# Nanobody designs against a homeobox domain-containing protein from Adineta ricciae

Target sequence: MIDNIQYWNYLARCASALKQVEHRLTNEQIIYLNQYYTVKKTPSVSEIQLICAKFNMKGIWWLVDIEYWFCGRRLAEEEIQQRRRLAKKAAA

Starting nanobody, numbered sequentially along the chain: DVQLVESGGGLVQPGGSLRLSCAASGDTSGIQGMGWYRQAPGKQRELVATIENSGDTDYADSVKGRFTISRDNAKNTVYLQMNSLRPEDTAVYYCNALTYRSGYLYTEYWGQGTLVTVSS

Modelled complex:
């Protein structure tokens, strides 16, 4: 029985993506991705391909890794925003 | 759908060797590459080795020179030869496949994992 093992692995990959992917990036690449994120939080497939080309990254695995980086970045932002809402509510 | 079945895990002494296998079955025509990840207790899953349909391989720095990924295209099977094993290689090893499906760029499929224990 496929008991959502694929779904749980996907969630785990997104949740850990910032640390796991950034470990294999240079500081300059991390800065670039964060700046890109301020402009577009969910880049298209073709935009991810251009990012990988800019980084001189070869192979399909880098395309997937960069996509998961953006997924992890969105998750992190949502958590921060939720904490800010709760803190603001508690102070009121 | 793609099914991935890992095998070859077990208990081994430091300095020993193991060979992991991952057989892919089902709708395998869209597979673009396969790889191995591992997860030690309390740690995040990490990339170990990948092989693309082209034959291009890549390895985590921690395993370079000790681990070798290879593929038997006739059997849709990838192997991970693990030599000079260390206690820090202890983990559940997961096989992974990247597929191209109509309407998607990539979909990842994962096996259920095989435990490798390197006794200290």
């Amino acid at each position: 029985m496929i008991d959502n093992i694929q779904y749980w692995n996907y969630l785990a990959r997104c949740a850990s993506a910032l640390k796991q992917v950034e470990h294999r990036l240079t500081n300059e690449q991390i800065i670039y991705l964060n700046q890109y994120y301020t402009v577009k939080k969910t880049p298209s497939v073709s935009e991810i391909q251009l990012i990988c080309a800019k980084f001189n990254m070869k192979g399909i695995w880098w395309l997937v890794d960069i996509e998961y980086w953006f997924c992890g970045r969105r998750l992190a932002e949502e958590e921060i925003q939720q904490r800010r809402r709760l803190a603001k509510k508690a102070a009121a | 759908d793609v099914q991935l079945v890992e095998s070859g895990g077990g208990l081994v002494q430091p300095g020993g060797s193991l060979r992991l296998s991952c057989a892919a079955s089902g709708d395998t025509s869209g597979i673009q590459g396969m790889g191995w990840y591992r997860q030690a207790p309390g740690k995040q899953r990490e990339l170990v080795a990948t092989i693309e349909n082209s034959g291009d391989t890549d390895y985590a720095d921690s395993v370079k020179g000790r681990f070798t990924i290879s593929r038997d295209n006739a059997k849709n099977t990838v192997y991970l030869q693990m030599n000079s094993l260390r206690p820090e290689d202890t983990a559940v090893y997961y096989c992974n496949a990247l597929t191209y499906r109509s309407g998607y760029l990539y979909t990842e499929y994962w096996g259920q994992g095989t435990l490798v224990t390197v006794s200290s």

Every structure here is a prediction, and every binding outcome was inferred from those structures, with nothing measured.

## Design 1: Gly33 to Ser, Ile51 to Val, Leu105 to Gly, Tyr109 to Trp

These substitutions across the nanobody's three binding loops (CDRs) reduced predicted binding. Neither the starting design nor this one could be placed reliably on the target, so contacts offered no explanation. The starting design remained the parent.

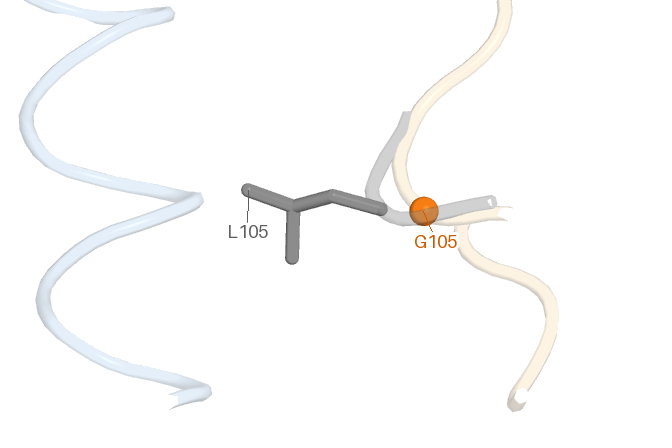
Leu105 to Gly, with the old binder overlaid on the new pose and no target residue near enough to draw (old side chains are gray, new ones orange and target residues blue throughout). Throughout, dashed lines are the polar contacts of just the one model drawn; some don't hold up in repeat predictions, and the text doesn't count them.

## Design 2: Gly33 to Ser, Gly35 to Leu, Asn96 to Arg, Tyr109 to Trp

With two substitutions in CDR1 and two in CDR3, computed binding went down. The binder's position again stayed uncertain, leaving no interface to interpret, and the set was dropped.

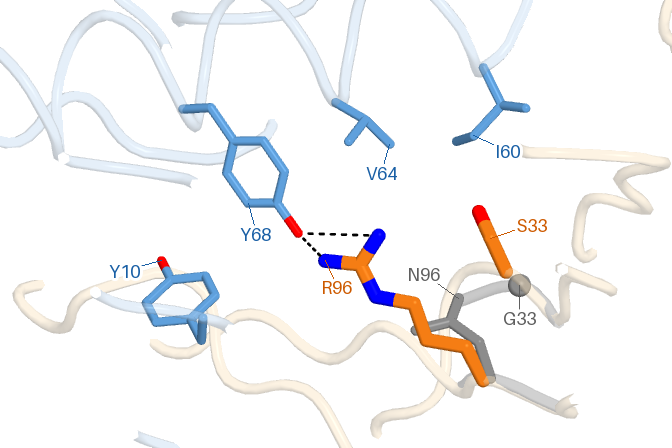
Asn96 to Arg and Gly33 to Ser, with the old binder overlaid on the new pose near target Tyr10, Ile60, Val64 and Tyr68.

## Design 3: Thr50 to His, Ile51 to Gly, Leu98 to Val, Tyr104 to Asp

Changing these CDR2 and CDR3 residues greatly improved predicted binding. A well-defined complex appeared around target Trp61: the binder's His50 lay against it, and the backbone of Gly51 hydrogen-bonded to it. Val98 nestled against target Ile60, Trp61 and Val64, a hydrophobic helical patch suited to a nonpolar side chain, while Asp104 only grazed target Val45. This comparison could not apportion the credit, and the design became the parent with all four substitutions.

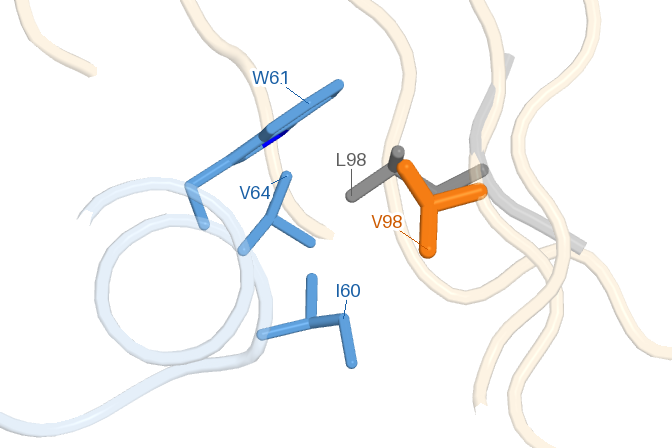
Leu98 to Val beside target Ile60, Trp61 and Val64.

## Design 4: Gly35 to Lys, Asp104 to Gly, Tyr109 to Phe

This combination in CDR1 and CDR3 was a much poorer predicted binder. In the parent, the three residues had only brushed target Trp61, Val45 and Gln6, respectively, yet the variant had no dependable pose. A lightly touching glycine may still matter by leaving room, which lysine would fill, though that substitution was not isolated.

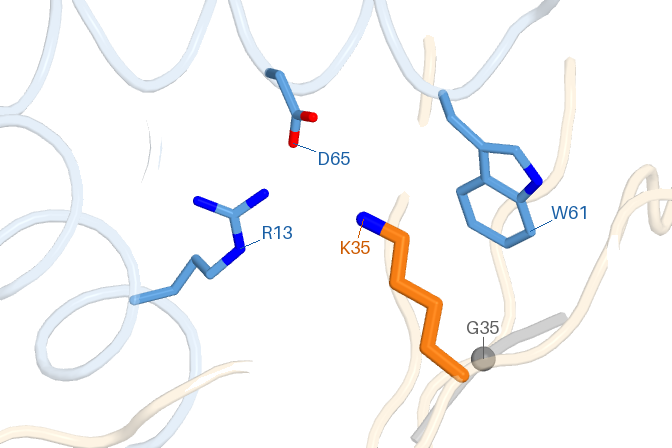
Gly35 to Lys near target Arg13, Trp61 and Asp65.

## Design 5: Gln32 to Glu, His50 to Thr, Gly51 to Ile, Val98 to Leu

One new CDR1 residue and three reversions to the starting sequence sent computed binding sharply down. Glu32, Thr50 and Leu98 kept their predecessors' packing partners. However, Ile51 hardly reached target Trp61 and lacked the backbone hydrogen bond, and the binder's framework Arg45 came off target Ala12. The parent was retained.

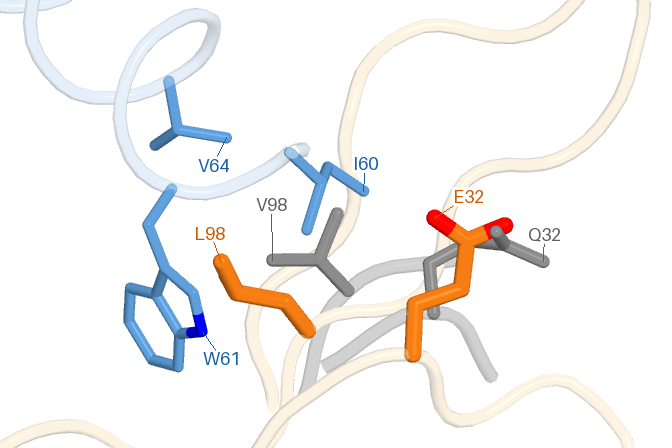
Val98 to Leu and Gln32 to Glu beside target Ile60, Trp61 and Val64.

## Design 6: His50 to Thr, Gly51 to Ile, Val98 to Leu

The three reversions by themselves reduced predicted binding. The backbone bond to target Trp61 disappeared again. The binder's Leu105 gained packing against target Ile48 and Glu67, but Gln32 left target Ile60, Arg45 left target Ala12, and Tyr106 lost its hydrogen bond to target Glu67. The drop was smaller than in design 5, suggesting that Glu32 had added to the cost there.

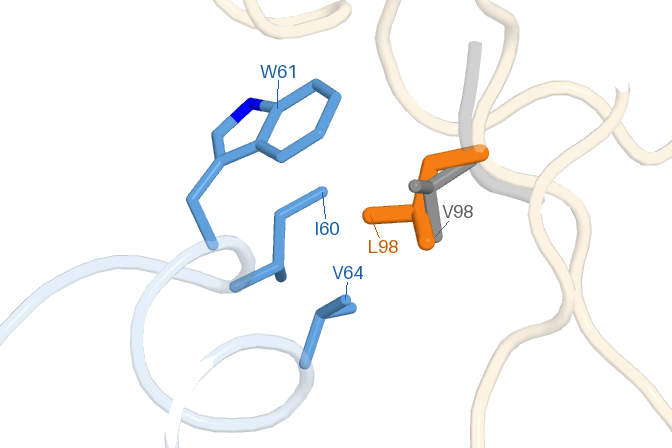
Val98 to Leu against target Ile60, Trp61 and Val64.

## Design 7: Glu108 to Arg

This single CDR3 substitution was predicted to be severely damaging. The parent's Glu108 had formed a salt bridge with target Arg13 and had both hydrogen-bonded to and packed against target Tyr68. Arginine would replace that attraction with two neighboring positive charges, a likely reason the binder could no longer be placed with confidence.

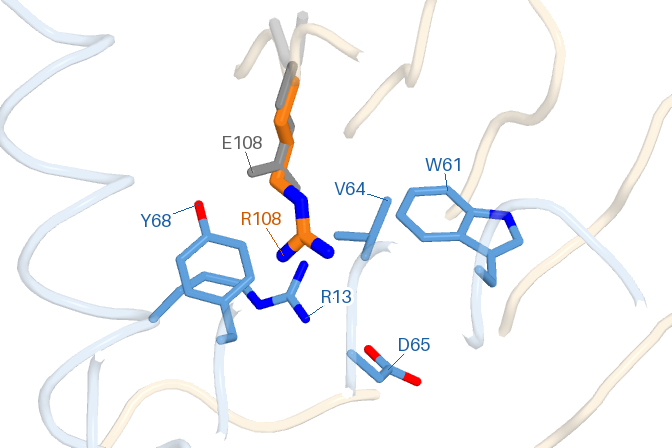
Glu108 to Arg, overlaid on the parent's pose near target Arg13, Trp61, Val64, Asp65 and Tyr68.

## Design 8: His50 to Thr

Reverting this CDR2 residue alone lowered computed binding steeply. Both side chains touched target Trp61, so the contacts did not explain the loss, although histidine's flat ring may cover tryptophan better than a short threonine can. Design 6 had carried the same substitution at a smaller cost, a sign that these effects did not simply add. His50 stayed.

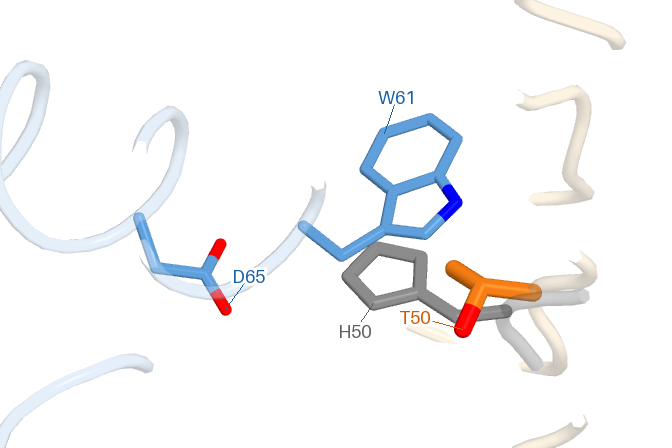
His50 to Thr near target Trp61 and Asp65.

## Design 9: Gln32 to Asp, His50 to Thr, Gly51 to Ile, Tyr100 to Lys

Predicted binding was reduced by this set, which spanned all three loops. Asp32 still met target Ile60, and neither residue at position 100 made a lasting contact. As before, Thr50 with Ile51 came without the backbone bond to target Trp61. The binder's Glu108 gained packing on target Val64, but Arg45 lost target Ala12 and Tyr106 lost its bond to target Glu67. Nothing was carried forward.

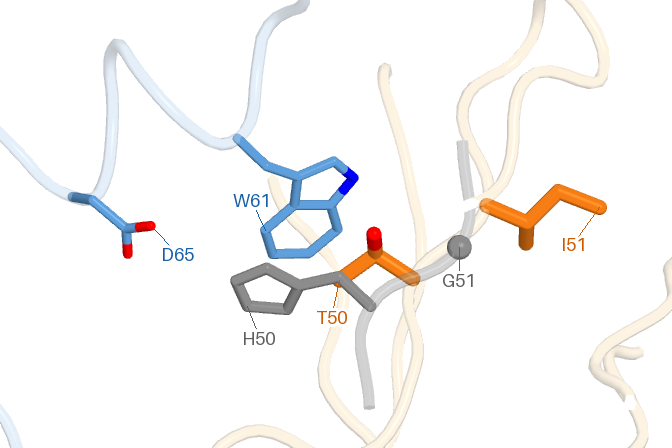
His50 to Thr and Gly51 to Ile near target Trp61 and Asp65.

## Design 10: Gly33 to Phe, Gly35 to Glu, Asn96 to Phe, Leu105 to Thr

These CDR1 and CDR3 substitutions made a far poorer predicted binder, with no reliable placement. The parent's two glycines and Asn96 had all bordered target Trp61, and Leu105 had rested on target Val45. Three larger side chains may have overfilled the space around the tryptophan, though no single one could be blamed.

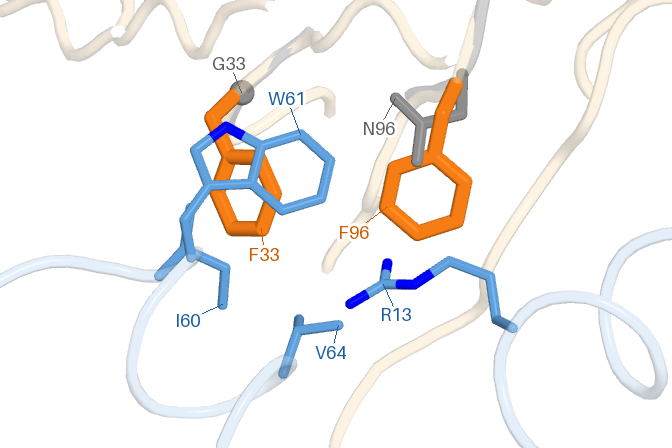
Gly33 to Phe and Asn96 to Phe, overlaid on the parent's pose near target Arg13, Ile60, Trp61 and Val64.

## Design 11: Gly35 to Thr, Glu108 to Trp

Computed binding went far down with this CDR1 and CDR3 pair, and the pose became uncertain. Tryptophan cannot reproduce glutamate's salt bridge to target Arg13, while threonine added a branched side chain beside target Trp61. Either could have been responsible.

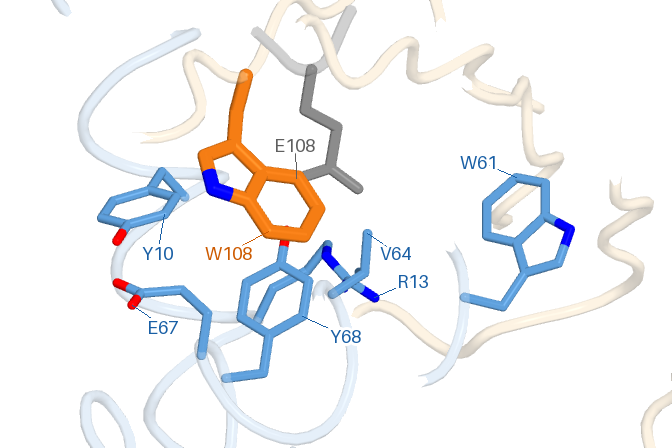
Glu108 to Trp near target Tyr10, Arg13, Trp61, Val64, Glu67 and Tyr68.

## Design 12: Met34 to Gln

This CDR1 substitution was predicted to be advantageous. Methionine and glutamine each made only glancing contact with target Trp61, so the contacts did not account for the gain. This position usually faces the nanobody's core, and an indirect effect on loop shape is possible. Gln34 entered the parent.

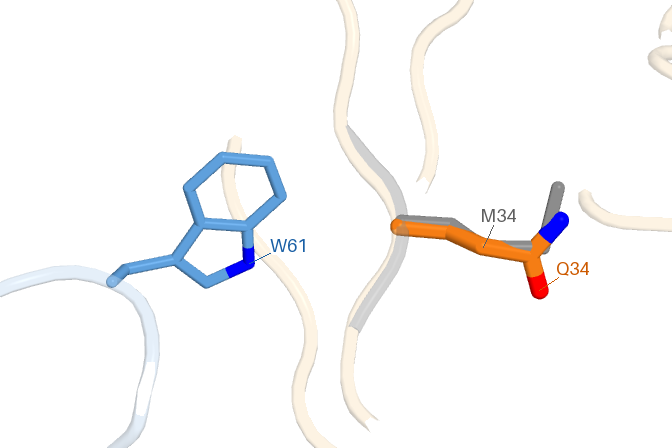
Met34 to Gln near target Trp61.

## Design 13: Gln32 to Leu, Tyr100 to Lys

Together, these CDR1 and CDR3 substitutions improved predicted binding. Leu32 took over glutamine's contact with target Ile60, plausibly a better match for that hydrophobic side chain. Tyr100 had also touched target Ile60 in the current parent, whereas Lys100 found no steady partner, and the binder's Tyr106 stopped packing on target Glu67. The gain thus came despite lost contacts. Both substitutions were kept, with their separate effects unknown.

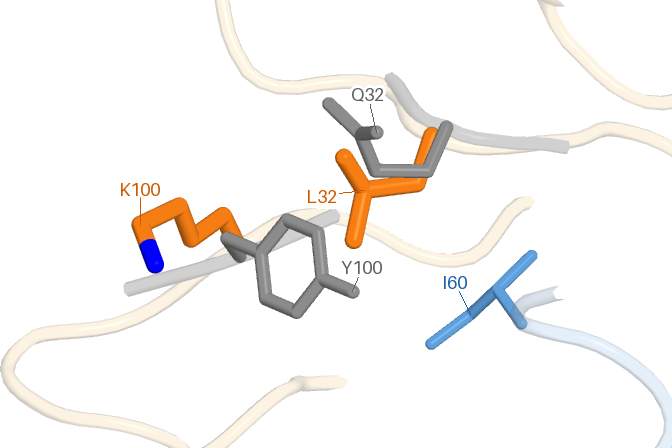
Gln32 to Leu and Tyr100 to Lys near target Ile60.

## Design 14: Leu32 to Gly, Gly33 to Arg, Asn96 to Leu

Predicted binding was greatly reduced by these CDR1 and CDR3 substitutions, and no trustworthy pose remained. Gly32 removed the side chain that had met target Ile60, Arg33 put bulk and charge beside target Ile60 and Trp61, and Leu96 replaced an asparagine lying against that tryptophan. Lost packing and crowding were both plausible causes.

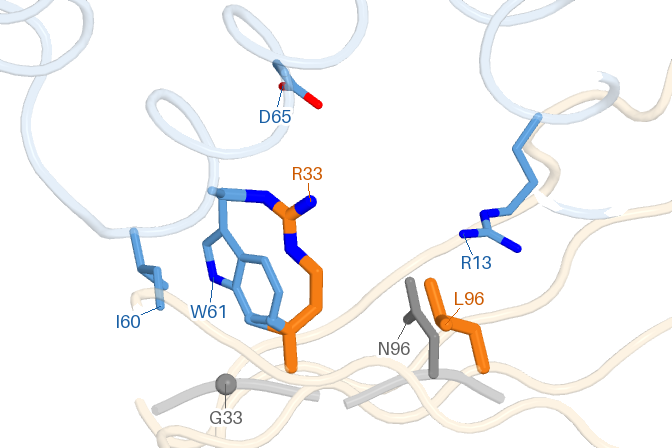
Gly33 to Arg and Asn96 to Leu near target Arg13, Ile60, Trp61 and Asp65.

## Design 15: Leu32 to Ala, Gly51 to Leu, Tyr109 to Trp

With one substitution in each loop, computed binding went up. Ala32 still reached target Ile60, and Trp109, like tyrosine, only skimmed target Gln6. Leu51 preserved the backbone bond to target Trp61, so that bond did not require glycine. Isoleucine, which branches closer to the backbone, may have suited it less well, although it had always been paired with Thr50.

New hydrogen bonds joined the binder's Gln34 backbone to target Trp61, its Leu47 backbone to target Gln20, and its Glu52 to the backbone of target Trp61. These may have outweighed the packing lost between Leu105 and target Val45 and between Tyr106 and target Ile60. All three substitutions passed into the new parent.

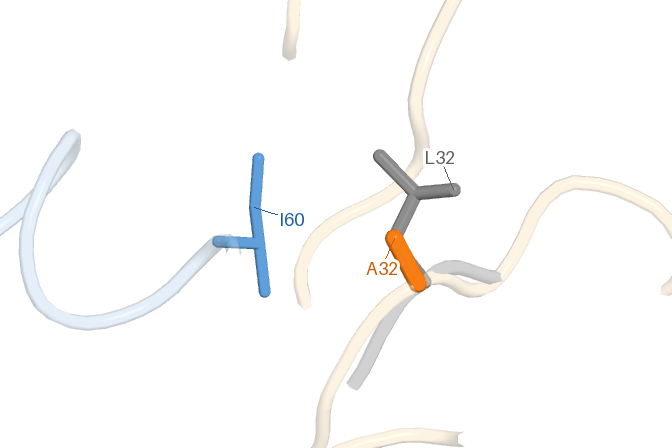
Leu32 to Ala beside target Ile60.

## Design 16: Asp58 to Asn, Glu108 to Tyr

This CDR2 and CDR3 pair was predicted to be highly damaging. The parent's Asp58 had formed a salt bridge with target Arg24, as Glu108 had with target Arg13. Neutral replacements can hydrogen-bond but cannot pair charges, which probably explains why the pose became unreliable. The cost of losing Asp58 alone remained unknown.

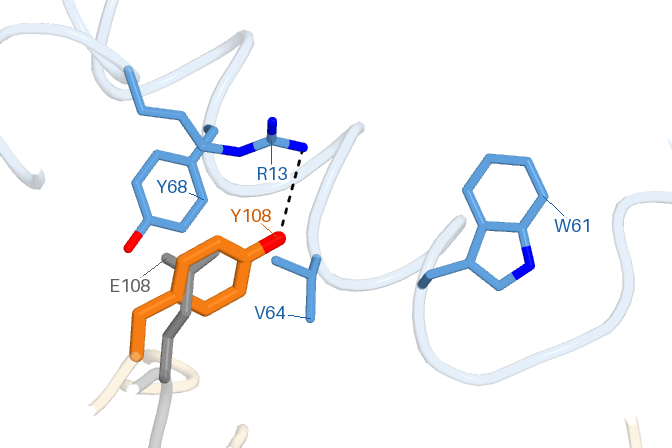
Glu108 to Tyr near target Arg13, Trp61, Val64 and Tyr68.

## Design 17: Glu52 to Gln, Asn96 to Tyr, Val98 to Tyr, Tyr106 to Val

The design with these CDR2 and CDR3 substitutions was a much poorer predicted binder and lacked a settled pose. Glu52 had hydrogen-bonded to the backbone of target Ile60 and Trp61, a job neutral glutamine may do less well. Tyrosines at 96 and 98 probably crowded target Trp61. Tyr106 had spanned target Val45, Leu63 and Val64 and hydrogen-bonded to target Glu67, whereas valine has neither its reach nor its hydroxyl.

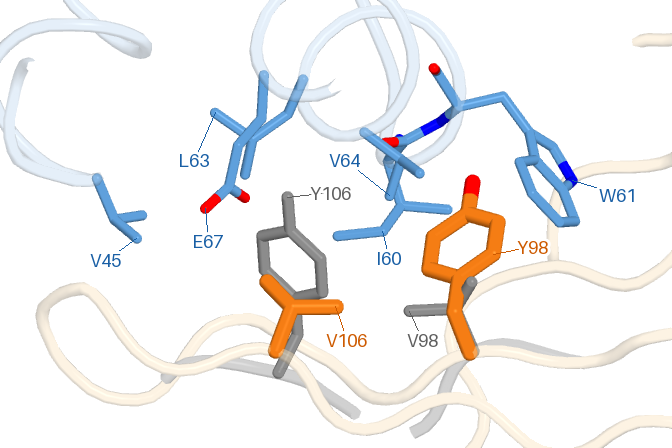
Tyr106 to Val and Val98 to Tyr, overlaid on the parent's pose near target Val45, Ile60, Trp61, Leu63, Val64 and Glu67.

## Design 18: Gly35 to Glu

On its own, this CDR1 substitution drove computed binding far down and left the binder's position unresolved. Glycine had made only faint contact with target Trp61. Since designs with leucine, lysine or threonine here had also fared poorly, albeit alongside other substitutions, lack of room seemed a likelier explanation than any particular charge.

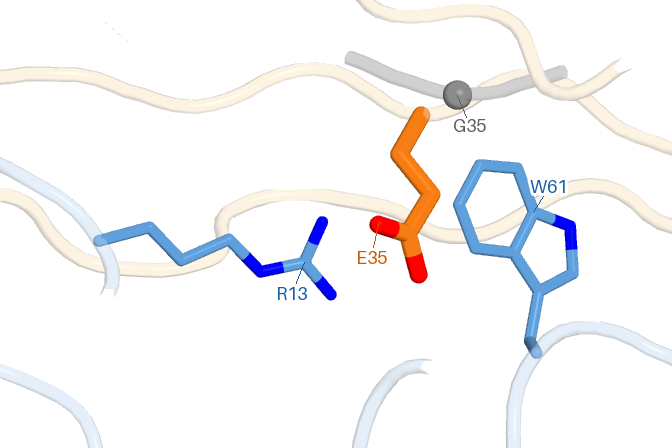
Gly35 to Glu near target Arg13 and Trp61.

## Design 19: Gly35 to Lys, Tyr106 to Asp

Predicted binding fell heavily with these CDR1 and CDR3 substitutions, and again there was no dependable pose. Lys35 would occupy the space beside target Trp61. Asp106 gave up the ring that had covered target Val45, Leu63 and Val64, and could have placed a negative charge near target Glu67. The two effects could not be separated, and the parent stood.

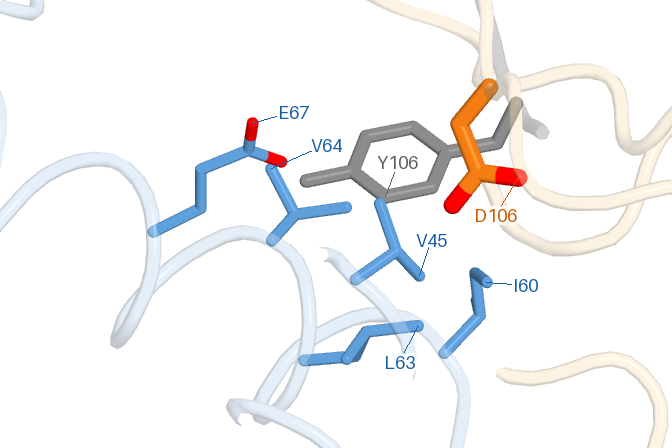
Tyr106 to Asp, overlaid on the parent's pose near target Val45, Ile60, Leu63, Val64 and Glu67.

## The final design

Design 15 was the best overall, with a confidently modelled interface and far better predicted binding than the start. It differed from the starting nanobody by Ala32, Gln34, His50, Leu51, Val98, Lys100, Asp104 and Trp109.

Final sequence: DVQLVESGGGLVQPGGSLRLSCAASGDTSGIAGQGWYRQAPGKQRELVAHLENSGDTDYADSVKGRFTISRDNAKNTVYLQMNSLRPEDTAVYYCNAVTKRSGDLYTEWWGQGTLVTVSS

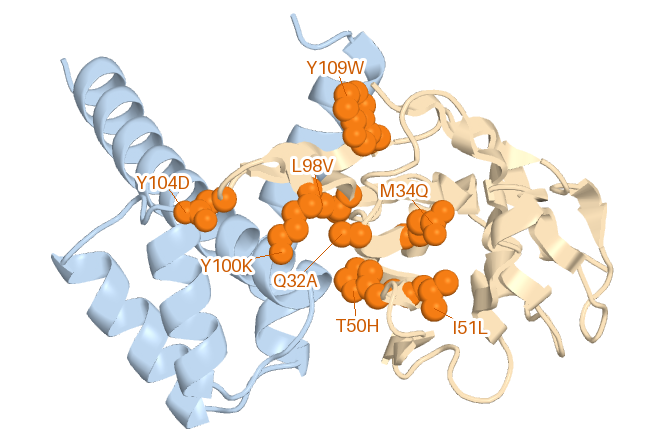
The final complex, with the target pale blue, the binder pale orange and side chains that differ from the start as orange spheres.

## What this target wants from a binder

The predictions favored a close fit around target Ile60, Trp61 and Val64. The binder supplied a ring at His50, compact side chains at Asn96 and Val98, a nonpolar contact at Ala32, and hydrogen bonds from Glu52 and the backbones of Gln34 and Leu51. Single substitutions supported His50, Gln34 and the empty space at Gly35.

Around that center, the models favored acidic residues facing the target's arginines: Glu108 with target Arg13 and, less directly tested, Asp58 with target Arg24. The binder's Tyr106 offered a ring to target Val45, Leu63 and Val64 and a hydroxyl to target Glu67, while Asp104 hydrogen-bonded to target Ser46. Framework residues Tyr37, Gln44, Arg45, Leu47 and Trp110 lined the target helix running from Gln6 to Arg24, but were never varied.

The predictions argued most directly against adding a side chain at binder position 35, putting threonine at 50, or giving up the negative charge at 108. On evidence from combined substitutions only, they also discouraged bulky residues at 33, 96 and 98, and small ones at 106.